# Fitting a minibinder to cytochrome c oxidase assembly factor 5

How does a binder cover a surface that is both oily and charged? The largely helical site on cytochrome c oxidase assembly factor 5 from Galdieria mixes leucines and aromatic rings with lysines and arginines. Burying the nonpolar groups is generally favorable, whereas taking water away from the charged ones is costly unless they find polar partners.

Target sequence: MGKSCKGLFDELVRCLSNSDCVKNHPDRKTALKDCAKSNGSDVSDYCKGVRDSYYKCRRAAFDMRKRISGVPGY

Starting binder, 80 residues: NSFEQLSPEEKEEEIREALEEAAEALKTSPAAAQLHLYFMVELLGLGFAEEAMEYANQFSPEQREILREILEDIKKDFQQ

A model of the two together, with the target as the first chain:
Amino acid sequence: MGKSCKGLFDELVRCLSNSDCVKNHPDRKTALKDCAKSNGSDVSDYCKGVRDSYYKCRRAAFDMRKRISGVPGY
Amino acid sequence: NSFEQLSPEEKEEEIREALEEAAEALKTSPAAAQLHLYFMVELLGLGFAEEAMEYANQFSPEQREILREILEDIKKDFQQ
């Protein structure tokens, strides 16, 4: 895991694991991935925020490594 | 997406890094590894998932089988 992104990933695993989405999920192997897709109240707003922050962290790390982040206006 | 625009060398580096991170997440659980690879496919696209299958051979036979199964499951999600 990228150094700064690993903390976010670990927190995402933790908060998803505590969510009603994961607790009620029929398949332990896919629960984290399925519940990360975010839907209603079965995943907390806090955890949705962690997910968003993690994705942004990974995106920024990828863009910086390429040095040619092509997205105008950011 | 920008993964498909990478040179072969750049693609290999991205794939190698993502799979090393997946193997590290697998030490926590198969579910954590799947979560990680899901985000990598969302970030990098289905082309990443298809090419990553070719690089799994650098892992132990057990890890390779688990990572390939995860990548196949994730590909199904994105083909919906």

All structures and outcomes here are computed predictions, and none has been tested by experiment.

In the starting model, the binder's second helix lays Leu35, Phe39, Leu43 and Leu44 across a target surface that includes Phe9, Leu12, Tyr55 and Phe62. Glutamates on the first helix and Asp77 on the fourth form salt bridges with the target. Each variant is made from, and compared with, the parent sequence, meaning the best design so far.

## H36E

The H36E variant is predicted to bind about as well as the parent sequence. His36, on the binder's second helix, rests against target Phe9. Glutamate keeps that contact and adds a hydrogen bond to target Tyr54 and a salt bridge to target Arg58. However, binder Glu17 and Glu21 lose their salt bridges, and binder Phe39 leaves target Ala36. The gains and losses may cancel, and histidine stays.

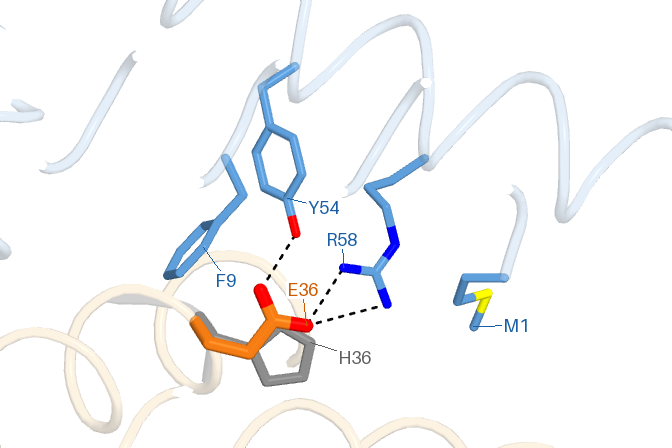
H36E, with the old side chain in gray, the new one in orange, and target Met1, Phe9, Tyr54 and Arg58 in blue. Throughout, dashed lines are the polar contacts of just the one model drawn; the text counts only contacts that most of the models share.

## Q34W

Q34W is a predicted loss for binding. Gln34, on the binder's second helix, lies against target Thr30 and Lys33, and tryptophan reaches these and target Lys29 as well. Among other shifts, binder Asp77 stops packing against Lys33, so the bulky indole may disturb the fit around that lysine. Glutamine is retained.

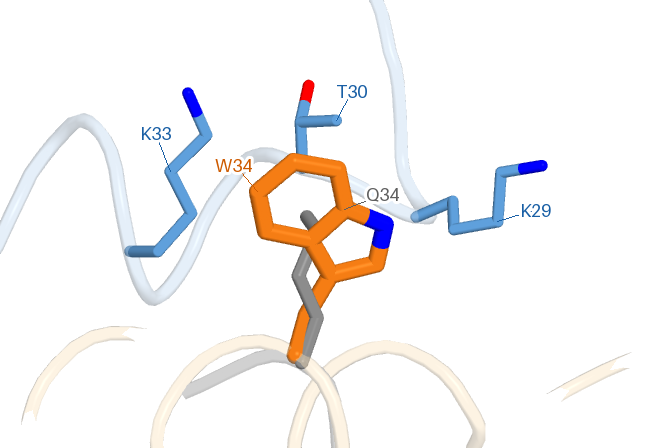
Q34W beside target Lys29, Thr30 and Lys33.

## H36A

The modelled interface after H36A is plausibly as stable as before. Alanine still touches target Phe9, although binder Met40 loses contact with target Arg58. With glutamate and alanine both tolerated, the histidine ring appears dispensable, but the parent sequence is unchanged.

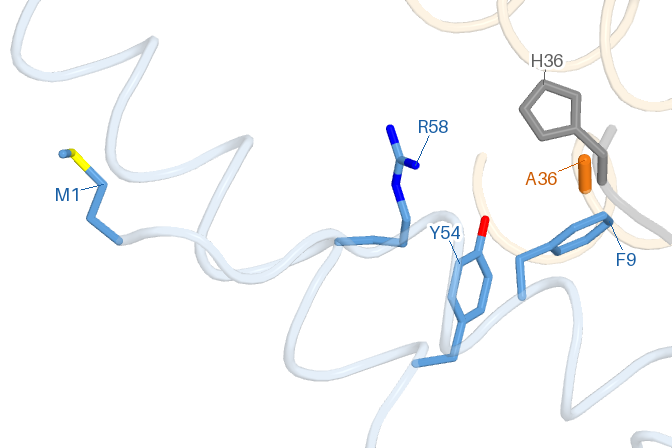
H36A with target Met1, Phe9, Tyr54 and Arg58.

## M40W

M40W seems not to matter for predicted binding. At this second-helix position, methionine and tryptophan both lean on target Arg58. An aromatic ring can interact favorably with arginine, but no net benefit appears: binder Leu43 gains contact with target Phe62, while binder Leu6 and Glu21 lose packing contacts. Methionine stays.

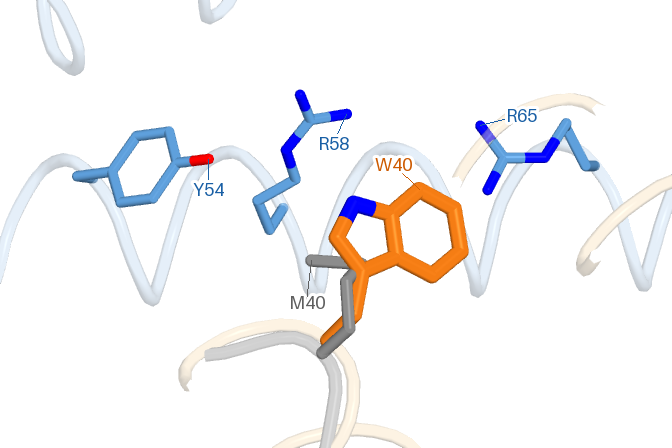
M40W near target Tyr54, Arg58 and Arg65.

## D77W

D77W probably leaves the binder holding the target just as tightly, according to the prediction. Binder Asp77 forms salt bridges with target Lys33 and Lys37, but sits near the like charge of target Asp34. Tryptophan gives up both attraction and repulsion and lies against target Thr30 and Lys33. This packing, with a new salt bridge from binder Asp73 to target Lys29, may offset the lost contacts. The mutation is not kept.

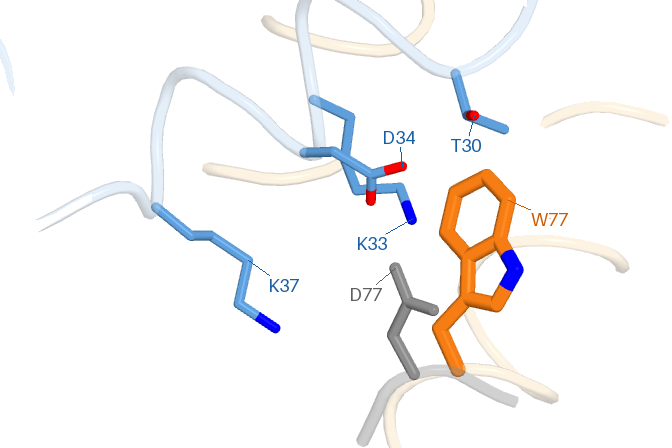
D77W among target Thr30, Lys33, Asp34 and Lys37.

## D77Y

The predicted affinity of the D77Y variant comes out even with that of the parent sequence. Tyrosine replaces the aspartate's salt bridges with packing and a hydrogen bond to target Lys37. A neutral side chain can apparently serve here if it still engages a lysine. Aspartate remains.

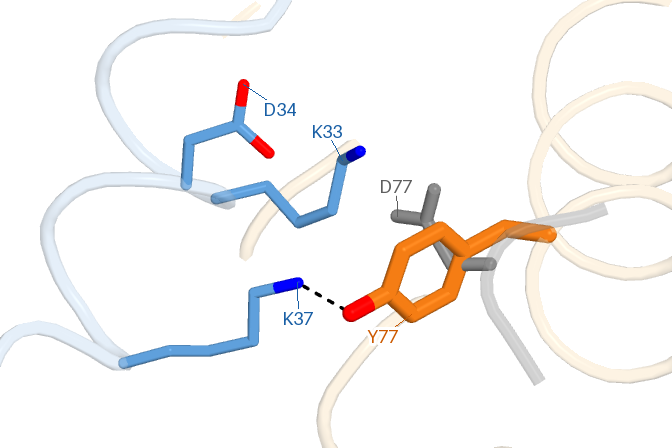
D77Y with target Lys33, Asp34 and Lys37.

## L43F

The L43F variant is expected to bind about as well as its parent. Binder Leu43 nestles against target Tyr55, Arg58 and Arg59, and phenylalanine trades the Arg58 contact for one with target Phe62. This looks like an even exchange between large nonpolar side chains, and leucine stays.

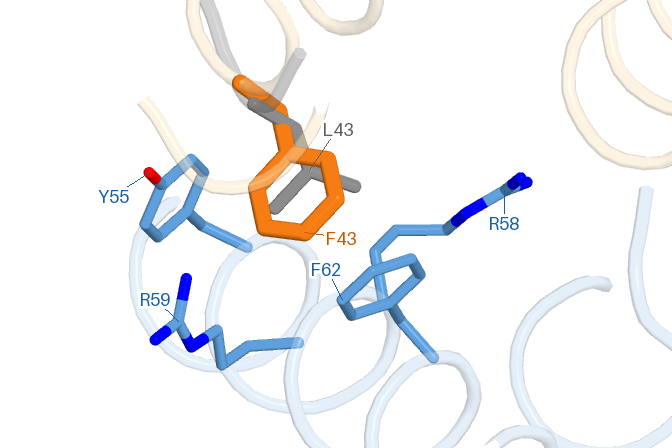
L43F among target Tyr55, Arg58, Arg59 and Phe62.

## E10Q

E10Q is a predicted gain for binding. Glu10, on the binder's first helix, only grazes target Lys66. Glutamine instead settles against target Ser69 and hydrogen-bonds to it, while binder Leu6 loses contact with Lys66. An amide can donate as well as accept hydrogen bonds and is cheaper to remove from water than a carboxylate, which may explain the gain. E10Q enters the parent sequence.

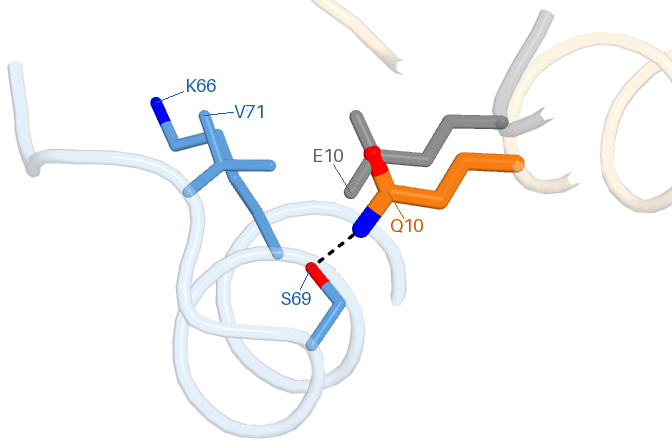
E10Q near target Lys66, Ser69 and Val71.

## L44T

After L44T, the modelled interface is plausibly less stable. Binder Leu44 and its replacement both contact target Phe62, but threonine is shorter and partly polar, so it probably covers the ring less well. Elsewhere, binder Leu6 regains target Lys66 and binder Met40 loses target Arg58. Leucine is retained.

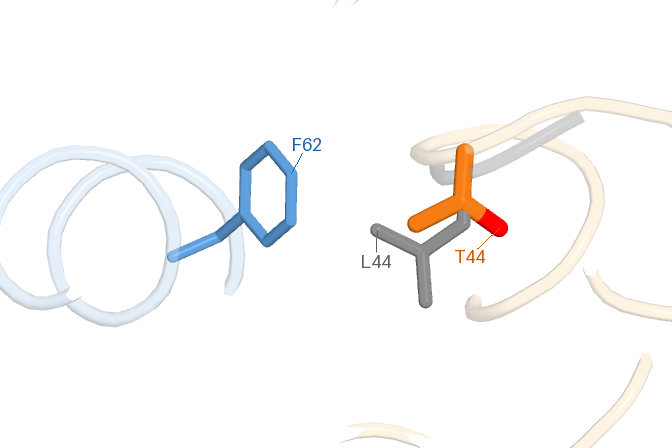
L44T beside target Phe62.

## A25M

In the prediction, A25M seems to make no difference to binding. Ala25, on the binder's first helix, already touches target Phe9. Methionine does the same, and binder Ala32 now meets that ring too. The cost of ordering a flexible side chain may absorb any benefit, and alanine stays.

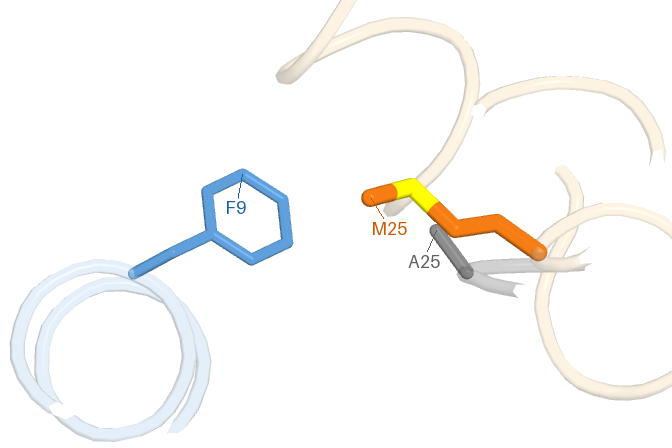
A25M beside target Phe9.

## M40D

M40D probably leaves the computed strength of binding where it was. Aspartate turns the packing between binder Met40 and target Arg58 into a salt bridge, but binder Glu21 loses its own bridge to that arginine. As with H36E, a new acid appears merely to displace an existing partner. The mutation is set aside.

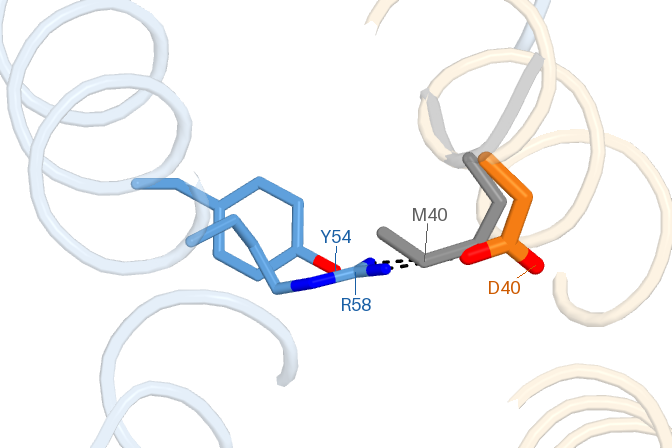
M40D with target Tyr54 and Arg58.

## D77S

Set against the parent sequence, the D77S variant comes out behind in predicted affinity. Serine loses the salt bridges to target Lys33 and Lys37 and scarcely reaches the former. Tryptophan and tyrosine also remove the charge, yet carry no evident penalty, so the likely trouble is that serine is too short to offer replacement contacts. Aspartate stays.

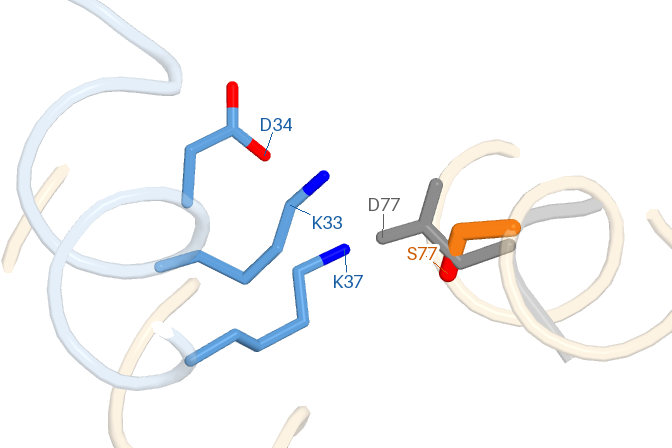
D77S near target Lys33, Asp34 and Lys37.

## L43A

The L43A variant is predicted to bind the target less well. Alanine still touches target Tyr55 and Arg59, and a backbone hydrogen bond to Arg59 appears, but the leucine's contact with target Arg58 is gone. Lost nonpolar bulk probably outweighs the new interactions, which also include a hydrogen bond from binder His36 to target Tyr54. Leucine is kept.

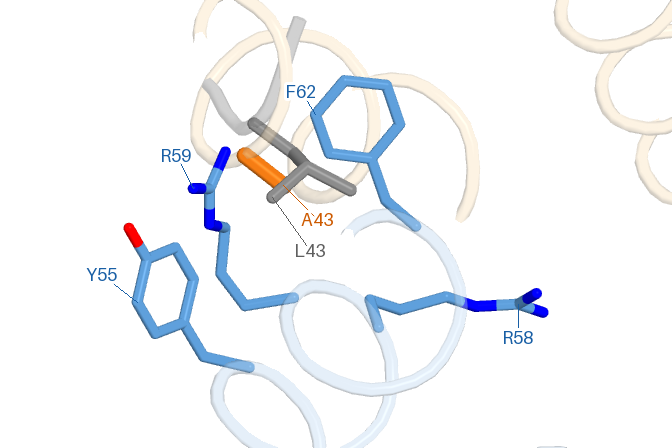
L43A with target Tyr55, Arg58, Arg59 and Phe62.

## E42K

E42K is a gain for computed binding. Glu42, on the binder's second helix, lies against target Tyr55, and lysine does likewise, so the contacts do not explain the result. Nor would simple charge matching suggest adding a lysine against such a basic site. E42K joins E10Q in the parent sequence.

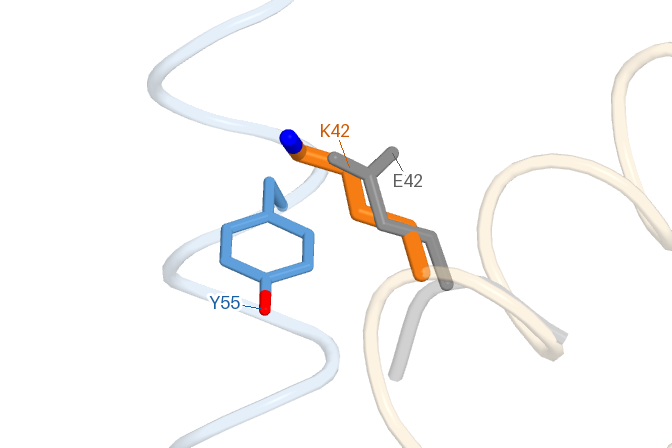
E42K beside target Tyr55.

## L43A in the E10Q/E42K background

With L43A made in this parent, the predicted interface is plausibly less stable. Alanine again makes a backbone hydrogen bond to target Arg59, but now keeps none of the leucine's packing against target Tyr55, Arg58 and Arg59. A loss in both backgrounds supports the inference that this position needs bulk, and leucine stays.

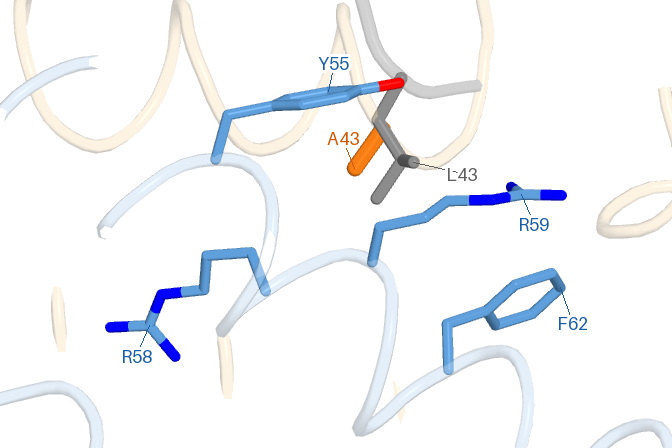
L43A amid target Tyr55, Arg58, Arg59 and Phe62.

## A32I

A32I seems to help binding in the model. Ala32, on the binder's second helix, only brushes target Phe9, Val13 and Leu32. Isoleucine reaches far enough to pack against target Phe9 and Val13, although binder Ala31 loses contact with target Leu32. The branched hydrocarbon probably buries nonpolar surface that a methyl group leaves uncovered. The mutation is kept.

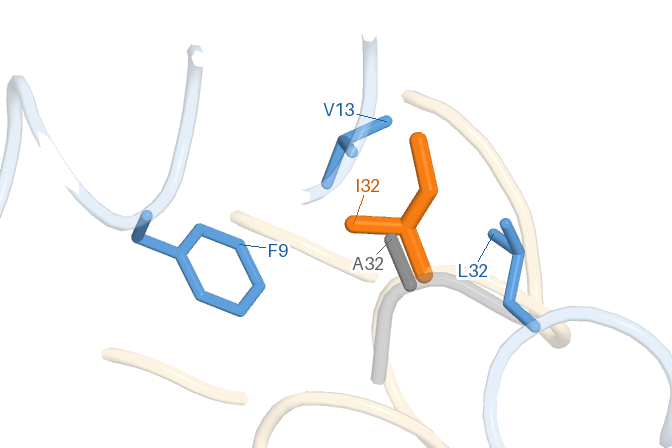
A32I beside target Phe9, Val13 and Leu32.

## The resulting design

The best design is E10Q/E42K/A32I, and its predicted binding is far better than that of the starting binder. Its interface is modelled with confidence.

Final sequence: NSFEQLSPEQKEEEIREALEEAAEALKTSPAIAQLHLYFMVKLLGLGFAEEAMEYANQFSPEQREILREILEDIKKDFQQ

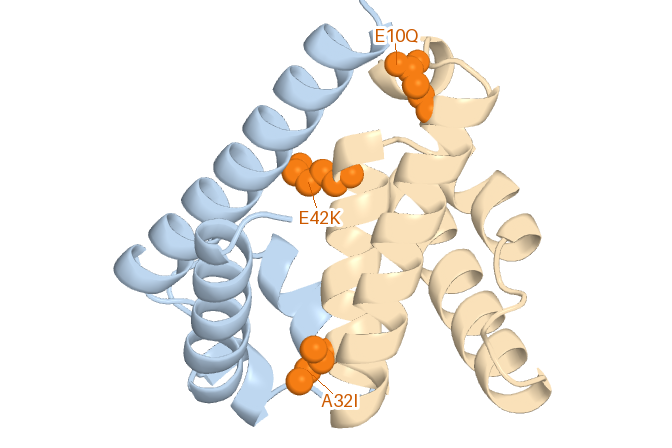
The whole final complex, with the target in pale blue, the binder in pale orange, and the side chains changed by E10Q/E42K/A32I as orange spheres.

## What this target wants from a binder

The predictions favor a nonpolar face on the binder's second helix. Binder Ile32 and Leu35 cover the patch around target Phe9, binder Phe39 meets target Leu12, Tyr54 and Tyr55, and binder Leu43 and Leu44 extend the cover to target Phe62. Position 43 accepts leucine or phenylalanine. The roles of binder Leu35 and Phe39 rest on contacts alone, since neither is mutated.

Around this face, the models favor glutamine at binder position 10, lysine at 42 for reasons that remain unclear, and a side chain at 77 that engages target Lys33 or Lys37 through charge or aromatic bulk. Binder Glu14 and Glu21 supply partners for target Arg65 and Arg58.

The predictions argue against alanine at binder position 43, threonine at 44, serine at 77 and tryptophan at 34. Extra bulk at 25 or 40 is tolerated without evident benefit, as is another acid beside target Arg58.